# Side-chain recognition between an antibody Fv and LytR

The target was the HTH LytTR-type domain of the sensory transduction protein LytR from *Staphylococcus saprophyticus* subsp. *saprophyticus*.

Target sequence: LPIEVNERIHIINLDDIIAVSVNNGITTINTTLDDFETSEPLSHYEKKIETQNFMRIHRATLINKSHIQTIEHWFNYTYQLTMTNQLRFQVSRSYMKTFKQMMGL

Starting Fv, numbered sequentially along each chain: VH: QVQLQQSGPRLVRPSQTLSLTCAISGDSVSVKDSAWSWIRQSPSRGLEWLGRTLYDDRWHNDYAVSVKSRITVNPDTSRNQFTLQLNSVTPEDTALYYCARGDDDTIAFDIWGQGTLVTVSS VL: QSALTQPASVSGSPGQSITISCTGTSSQKGDYKFLSWYQQHPDKAPKVLLYELSKRPSGVSSRFSGSKSGNTASLTISGLQAEDQADYHCSSFTRSNQHVFGGGTKLTVL

Here is the predicted structure of the unmutated complex.
Amino acid sequence: LPIEVNERIHIINLDDIIAVSVNNGITTINTTLDDFETSEPLSHYEKKIETQNFMRIHRATLINKSHIQTIEHWFNYTYQLTMTNQLRFQVSRSYMKTFKQMMGL
Amino acid sequence: QVQLQQSGPRLVRPSQTLSLTCAISGDSVSVKDSAWSWIRQSPSRGLEWLGRTLYDDRWHNDYAVSVKSRITVNPDTSRNQFTLQLNSVTPEDTALYYCARGDDDTIAFDIWGQGTLVTVSS
Amino acid sequence: QSALTQPASVSGSPGQSITISCTGTSSQKGDYKFLSWYQQHPDKAPKVLLYELSKRPSGVSSRFSGSKSGNTASLTISGLQAEDQADYHCSSFTRSNQHVFGGGTKLTVL
């Protein structure tokens, strides 16, 4: 996956990507090495990563399922995920059915 | 946009069942992104959440511990409404009753009905 | 039943900042992730002011802000105005899917 930051293009292996999330128009790509911030929308990365071990779990969050460390019951009939880098993400109710199917839960 | 309209009796006798209806316009009672709650208010107890119904692959109900043995909240998809039934009422159930929409992501009550003052008295 | 303690009343003069506290009776992490604040004028239904501790819905003045320290959430109203005179309620949501309201605070603008 090419990621352009500060006029430098970083080539990141998909297996090293943990999560892609958006907050206030800034997209953060968390990897096993570094974090990158870009201005591209979440849908841009979702299209580029299509058909891999990635899934959308929230309108603002895309995760790599191979980096899920634990899944715990959370508020309002949802799950909270802890990733291999210890970041935590909530699966929103809209994505719970698809998430369960993809995870065999 | 989304509006909640309450209806039901304003006087209920002790030991009877209090029944209220909340009609929804601009949204569906079965929408996945909302939960539908009953909340009451009295001078002695303030605001008190009673229970909710929501649809997420099936109907779920959550009830406040204080009323769990007496309460039912039912959705009605054909009429696009939800109801409160509170059994075996006493004068301590006298309150201003609200229905409210809870948002799935924020958990906050963003839309409220107009309120119905229910008196429980002999 | 209320696990959230609020002062019964607070007062302030126009232009001042005031703070309303909302304190839990138990120390549990995550209990305040979904803490909300509501404003209620006389004879009106409550209106959400803040959700998720400090986020403002569209149309809510930036004079309203939220914060947390330990088990105490705080609503701060800066530049106090006469129309801020109302009741204020905090609410949390538990992992057992229970909504809990504080006892409410009457704000008087002097």

All structures and binding effects described here were computed, and none of these antibodies was made or assayed.

## 1. VH K32Y/D104Y/I107Q

VH Asp104 formed a salt bridge with target Arg93 and hydrogen-bonded to target Asn76. The VH Lys32 backbone also bonded to Arg93, and VH Ile107 rested against Asn76. The variant ranked worse than the starting design and was dropped. It had no reliable binding geometry, but losing the carboxylate that engaged both target residues was a plausible cause.

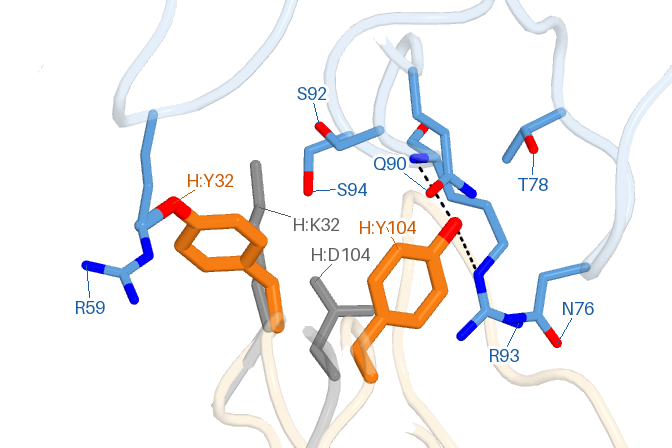
VH D104Y/K32Y near target Asn76 and Arg93, with the old binder overlaid on the new pose, old side chains in gray, new ones in orange and target residues in blue. Each close-up shows one of several predicted models, with close polar atoms joined by dashes; the text counts only contacts that most of the models share.

## 2. VH H60Y and VL K33F

VH His60 lay against target Tyr77, while VL Lys33 grazed target Trp74 and Gln90. The changes were predicted to be neutral and were not kept. VH Tyr60 preserved the Tyr77 contact, and VL Phe33 met target Trp74 and Phe75. Any gain may have been offset as VH Ile107 left target Asn76 and VH Arg52 approached the like charge of target Arg93.

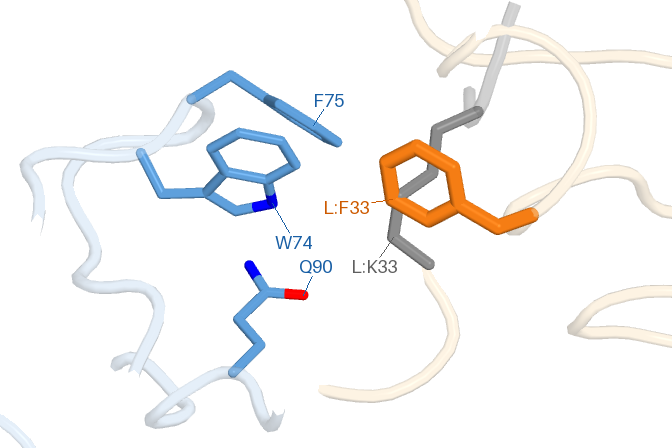
VL K33F beside target Trp74, Phe75 and Gln90.

## 3. VH S34Y/D57W and VL K33Y

Aromatic rings replaced three marginal residues: VH Ser34 near target Arg93, VH Asp57 near target Lys97, and VL Lys33 near target Trp74 and Gln90. The variant ranked level with the starting design, which remained the current lead. Its placement was too uncertain for contacts to explain the result.

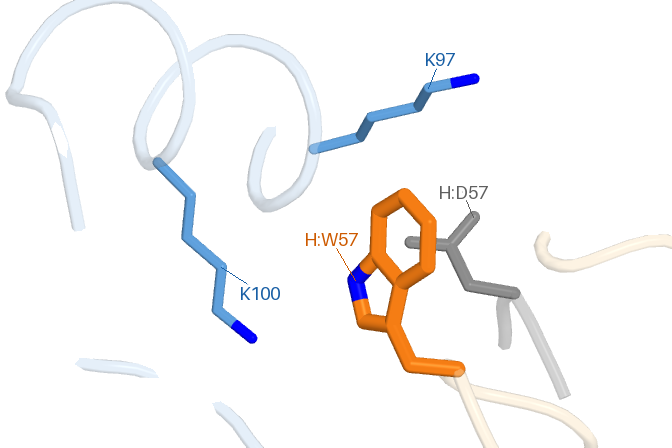
VH D57W with target Lys97 and Lys100.

## 4. VH D33T/Y55W

VH Asp33 hydrogen-bonded to target Ser94, and VH Tyr55 only brushed target Arg93. By the model, the pair of changes was probably deleterious, and it was set aside. No dependable pose emerged, so a lost hydrogen bond or a poorly accommodated indole remained conjecture.

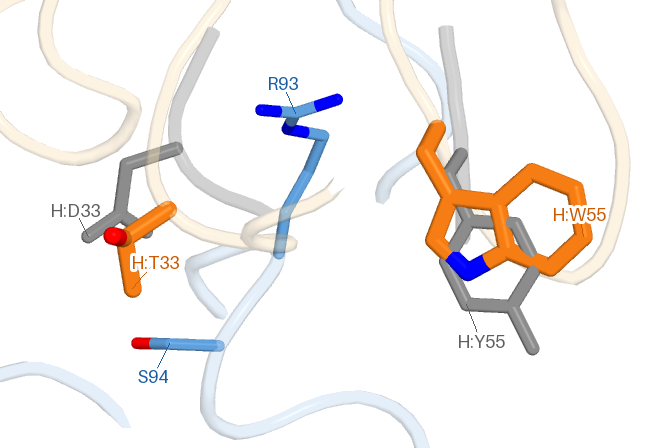
VH D33T/Y55W near target Arg93 and Ser94.

## 5. VH L54E/D56E/I107K

VH Leu54 nestled against target Tyr77 and Arg93, which VH Asp56 scarcely reached, and VH Ile107 contacted target Asn76. The variant was expected to be a weaker binder and was discarded. It could not be positioned reliably. Charging two hydrophobic contact positions may have added a cost of shedding water that no new interaction repaid.

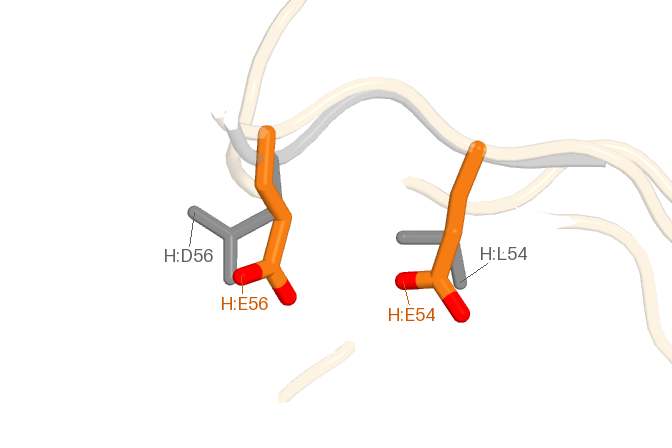
VH L54E/D56E, with the old binder overlaid on the new pose and no target residue close enough to draw.

## 6. VH S34A/D105F and VL G30F

VH Asp105 formed a salt bridge with target Arg59, whereas VH Ser34 and VL Gly30 merely skirted target Arg93 and Phe75, respectively. This combination ranked worse, leaving the current lead in place. Its geometry was unresolved. The lost ion pair or the strain of replacing a loop glycine with a bulky residue could have contributed, but neither was isolated.

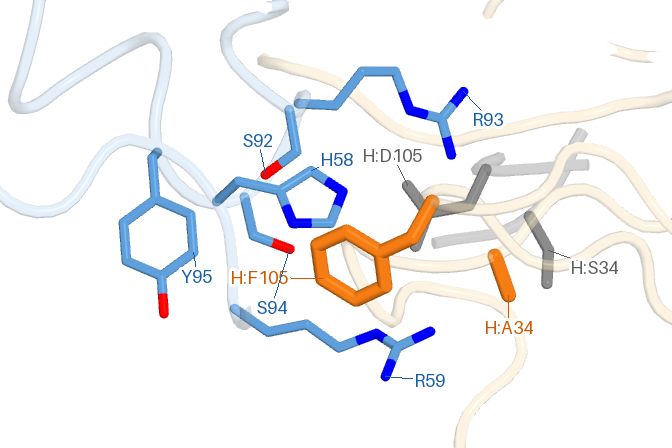
VH D105F/S34A near target His58, Arg59, Ser92 and Arg93.

## 7. VH K32I/D105F/I107L

VH Lys32 bonded through its backbone to target Arg93, VH Asp105 paired with target Arg59, and VH Ile107 touched target Asn76. The variant ranked better and became the current lead.

VH Ile32 kept the backbone bond and added packing against target Ser94, while VH Leu107 stayed on Asn76. VH Phe105 traded the salt bridge for contact with target His58, Gln90 and Ser92. A ring covering these polar residues may have been worth more than the ion pair. However, D105F had also appeared in variant 6, so the outcome depended on its companions.

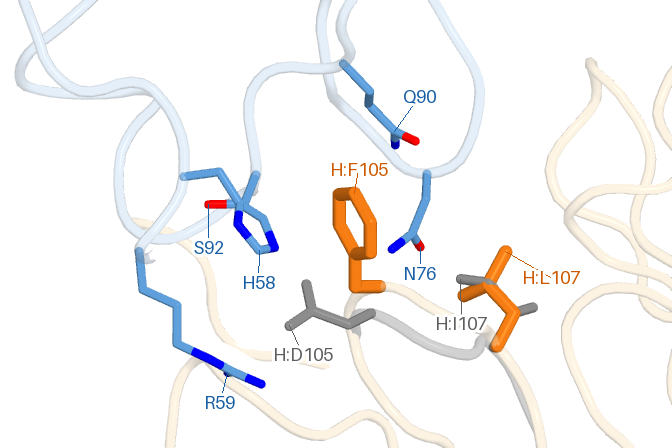
VH D105F/I107L among target His58, Arg59, Asn76, Gln90 and Ser92.

## 8. VH F105L and VL N97E

VH Phe105 covered target His58, Gln90 and Ser92, and VL Asn97 hydrogen-bonded to the backbone of target Asn76. By the model, the variant was far less likely to bind, and it was rejected. No trustworthy pose was found. Leucine lacks the ring's broad face, and glutamate cannot donate a hydrogen bond as an amide does, so either change could have been responsible.

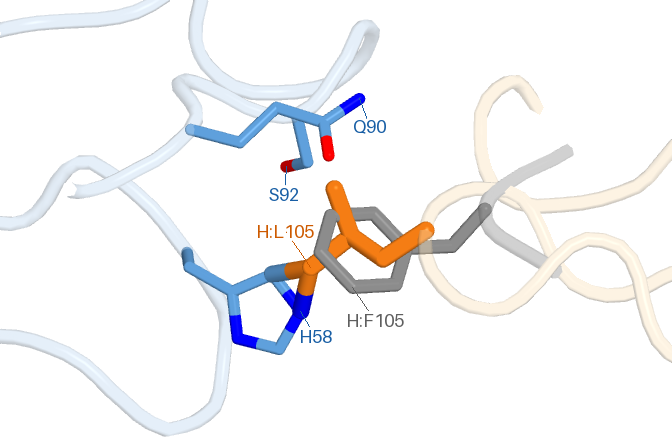
VH F105L beside target His58, Gln90 and Ser92.

## 9. VH Y55E and VL D31F/R95F

VL Arg95 formed a salt bridge with target Glu72 and lay along target Trp74 and Phe75. VH Tyr55 and VL Asp31 lightly touched target Arg93 and Phe75, respectively. The ranking was essentially unchanged, and the current lead stood.

VL Phe95 retained the aromatic contacts without the salt bridge, suggesting that the charge was dispensable. VH Glu55 gained a backbone hydrogen bond to Arg93, but VL Phe31 found no stable partner and some VH contacts with target Asn76 disappeared.

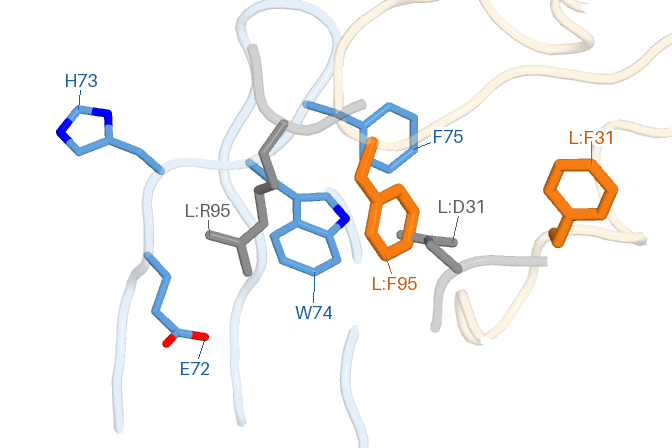
VL R95F/D31F near target Glu72, Trp74 and Phe75.

## 10. VH D56T/F105T and VL N97V

VH Asp56 sat at the fringe of target Tyr77 and Arg93. VH Phe105 lay over target His58, Gln90 and Ser92, and VL Asn97 bonded to the target Asn76 backbone. The changes were predicted to be strongly deleterious and were abandoned. New contacts could not be assigned, but the parallel with variant 8 suggested that the ring, the amide or both mattered.

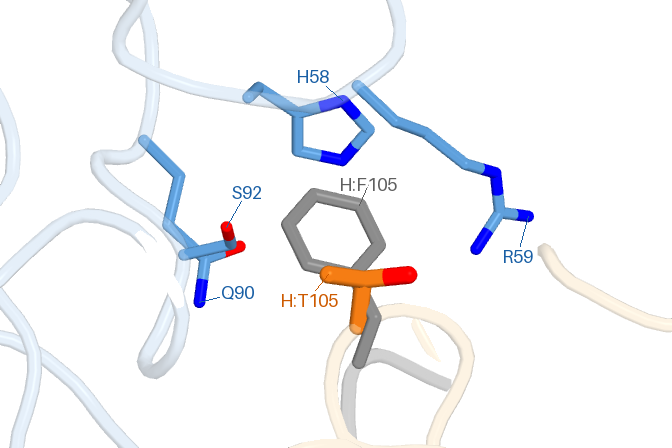
VH F105T with target His58, Arg59, Gln90 and Ser92.

## 11. VH D56Y/L107Y and VL D31I

VH Leu107 rested on target Asn76. VH Asp56 made only glancing contact with target Tyr77 and Arg93, as did VL Asp31 with target Phe75. The variant was expected to bind about as well as the current lead and was not adopted.

VH Tyr56 reached target Met96 and hydrogen-bonded to target Lys100, VH Tyr107 added a bond to Asn76, and VL Ile31 had no lasting contact. These gains may have been cancelled as VH Phe105 withdrew from target His58 and Gln90 and VH Asp104 lost its backbone bond to Asn76.

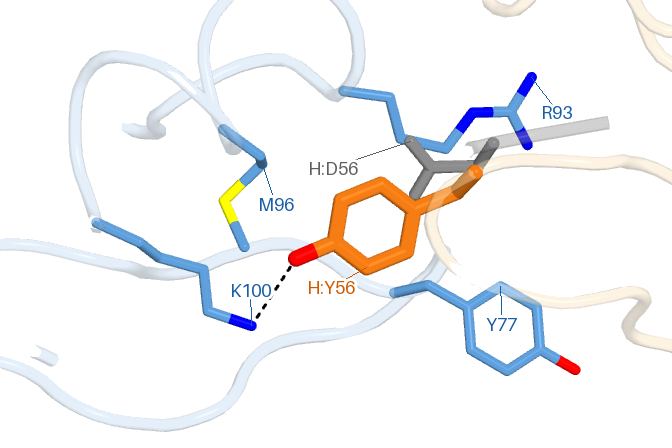
VH D56Y among target Tyr77, Arg93, Met96 and Lys100.

## 12. VH D33N and VL K33L/R95L

In the current lead, VH Asp33 grazed target Arg93 and Ser94, VL Lys33 hydrogen-bonded to target Gln90, and VL Arg95 engaged target Glu72, Trp74 and Phe75. The predicted effect was neutral, and nothing was carried forward.

VH Asn33 stayed marginal, VL Leu33 disengaged, and VL Leu95 kept only Phe75. Fresh packing elsewhere, including VL Lys29 against Trp74, may have compensated.

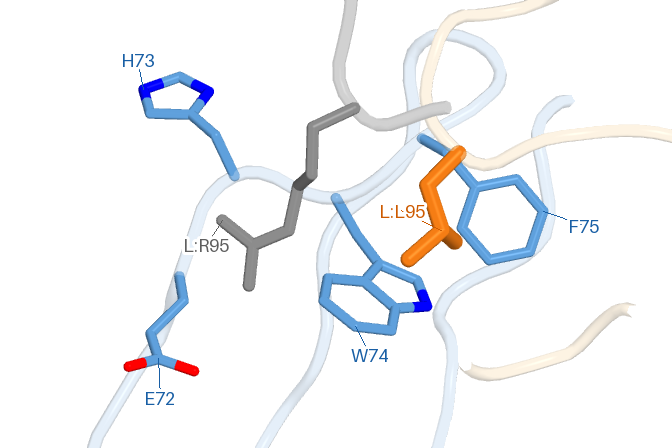
VL R95L beside target Glu72, Trp74 and Phe75.

## 13. VH R58K and VL D31S

VH Arg58 had no persistent contact with the target, and VL Asp31 just reached target Phe75. Expected to be a stronger binder, this variant took over as the current lead.

VL Ser31 settled against Phe75, while VH Lys58 remained unengaged. A small neutral residue plausibly fitted beside the ring better than a carboxylate, or than the phenylalanine and isoleucine tried earlier. An indirect contribution from VH R58K could not be excluded.

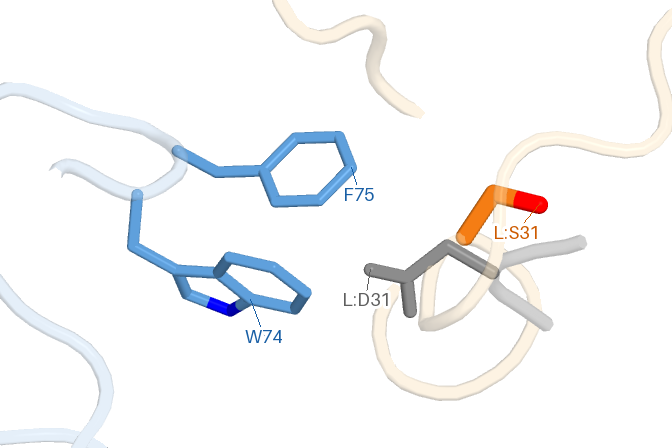
VL D31S with target Trp74 and Phe75.

## 14. VH L54Y and VL G30N/S31F

VH Leu54 contacted target Tyr77 and Arg93, VL Gly30 bordered target Trp74 and Phe75, and VL Ser31 lay against Phe75. The variant ranked about the same and did not displace the current lead.

VH Tyr54 kept the same partners. VL Asn30 picked up Phe75 as VL Phe31 lost it, perhaps an even exchange. New polar contacts from VH Asp33 came alongside the departure of VH His60 from Tyr77.

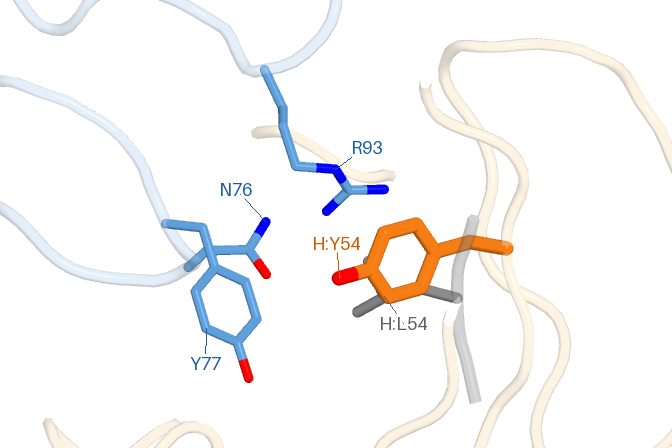
VH L54Y near target Asn76, Tyr77 and Arg93.

## 15. VH F105D and VL F93Y

VH Phe105 spanned target His58, Gln90 and Ser92, and VL Phe93 pressed against target Phe75 and Asn76. The model made this variant less likely to bind, and it was dropped.

VL Tyr93 retained its neighbours, but VH Asp105 engaged only His58, through packing and a hydrogen bond, and did not recover its original salt bridge. Reduced coverage at VH position 105 seemed the likelier cause, although the added hydroxyl in VL was not tested separately.

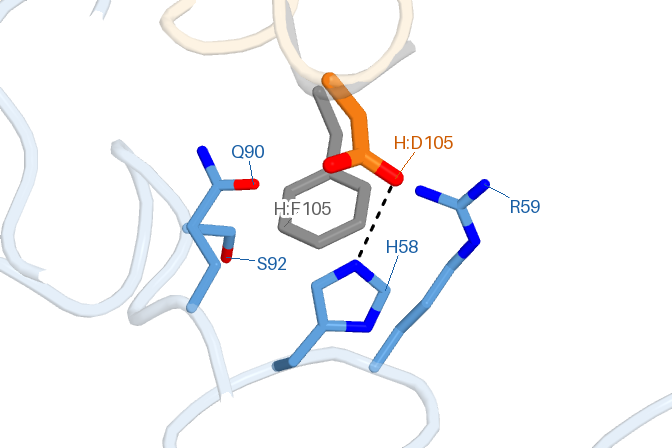
VH F105D among target His58, Arg59, Gln90 and Ser92.

## 16. VH H60I and VL Q28D/K33Q

VH His60 leaned on target Tyr77, VL Gln28 brushed target Phe75, and VL Lys33 hydrogen-bonded to target Gln90. The variant ranked far better, and all three changes passed into the current lead.

VL Gln33 hydrogen-bonded to target Trp74 as well as Gln90, VH Ile60 stayed against Tyr77, and VL Asp28 made no consistent contact. An amide can both donate and accept hydrogen bonds, which probably suited this site, and isoleucine may have offered Tyr77 a more hydrophobic surface. Their contributions could not be separated.

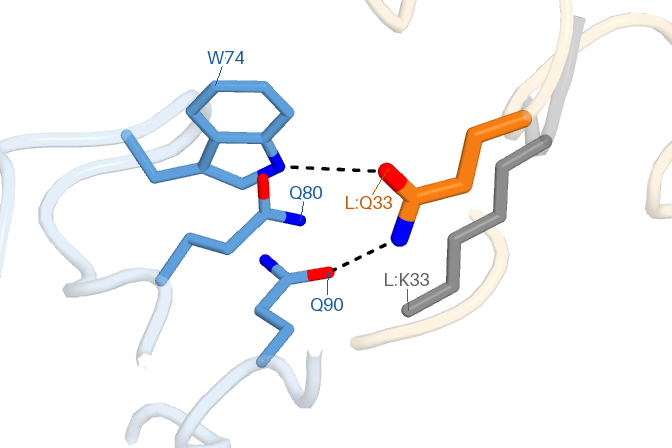
VL K33Q with target Trp74, Gln80 and Gln90.

## 17. VH D33Q/D56Y and VL F34L

VH Asp56 now formed a salt bridge with target Arg93. VH Asp33 skimmed target Ser94, and VL Phe34 lay against target Phe75. The result was expected to be a much weaker binder and was rejected.

VH Gln33 contacted Ser94, VL Leu34 kept Phe75, and VH Tyr56 spread over target Tyr77, Arg93 and Met96. Yet Arg93 lost its salt bridges to VH Asp56 and Asp104 and its bond to the VH Ile32 backbone, while VH Arg52 brought a like charge close. This disruption probably outweighed the packing, and VL Gln33 also lost target Trp74. D56Y had been tolerated in variant 11, when there was no Asp56 salt bridge to lose.

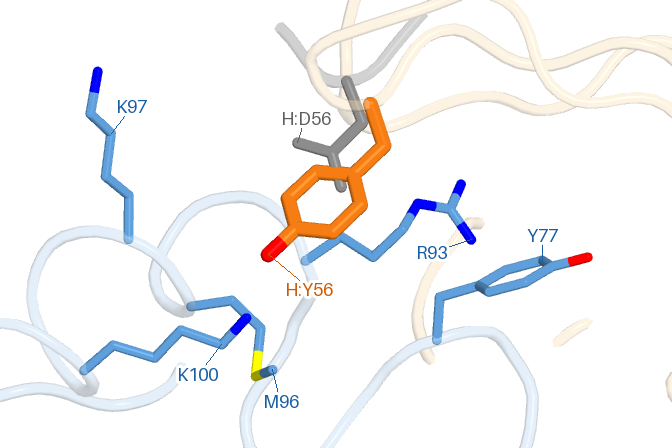
VH D56Y near target Tyr77, Arg93 and Met96.

## 18. VH D104Y and VL Q33V/R95M

VH Asp104 paired with target Arg93 and made a backbone hydrogen bond to target Asn76. VL Gln33 bonded to target Trp74 and Gln90, and VL Arg95 lay across target Trp74 and Phe75. The variant ranked far worse and was not retained.

No credible pose was obtained. VL Arg95 had been replaced before without a net penalty, whereas both variants containing VH D104Y fared poorly. Suspicion therefore fell on the lost carboxylate, along with the lost VL Gln33 amide.

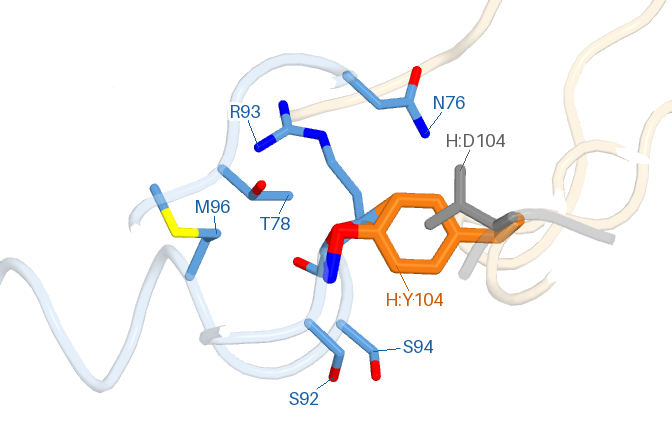
VH D104Y beside target Asn76, Ser92, Arg93 and Ser94.

## The final design and what the target favored

Variant 16 was the best overall and ranked far better than the starting design, with a confidently modelled interface. It carried VH K32I/R58K/H60I/D105F/I107L and VL Q28D/D31S/K33Q.

Final sequence: VH: QVQLQQSGPRLVRPSQTLSLTCAISGDSVSVIDSAWSWIRQSPSRGLEWLGRTLYDDKWINDYAVSVKSRITVNPDTSRNQFTLQLNSVTPEDTALYYCARGDDFTLAFDIWGQGTLVTVSS VL: QSALTQPASVSGSPGQSITISCTGTSSDKGSYQFLSWYQQHPDKAPKVLLYELSKRPSGVSSRFSGSKSGNTASLTISGLQAEDQADYHCSSFTRSNQHVFGGGTKLTVL

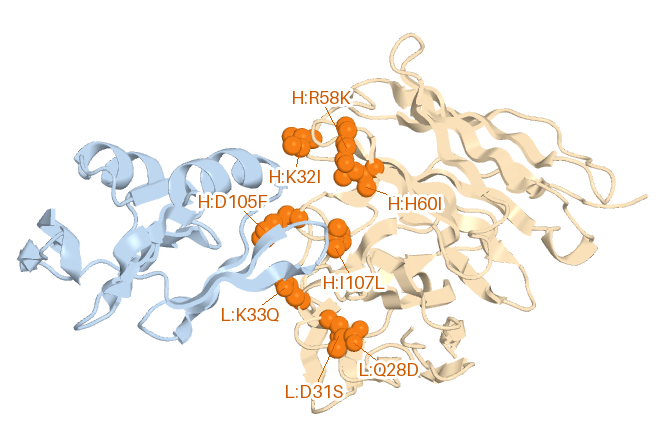
The final complex, with the target in pale blue, the binder in pale orange and side chains that differ from the start as orange spheres.

The predictions favored carboxylates at VH positions 56 and 104 around target Arg93, supported by hydrophobic VH Ile32 and Leu54. They also favored an aromatic ring at VH position 105 over target His58, Gln90 and Ser92.

Target Trp74, Phe75 and Tyr77 were met by packing from VL Phe34, Phe93 and Arg95 and VH Ile60, while VH Leu107 covered target Asn76. The preferred design added hydrogen bonds through amides at VL positions 33 and 97, and through VH Arg52 and Asp62, which were never varied. A small neutral residue appeared to suit VL position 31, although its Phe75 contact did not persist in the final model.

The predictions argued against combinations that stripped Arg93 of its acidic partners, charged VH positions 54 and 107, or removed the VH Phe105 ring, especially together with the VL Asn97 amide. Variants that added aromatic bulk at the margins brought no predicted gain.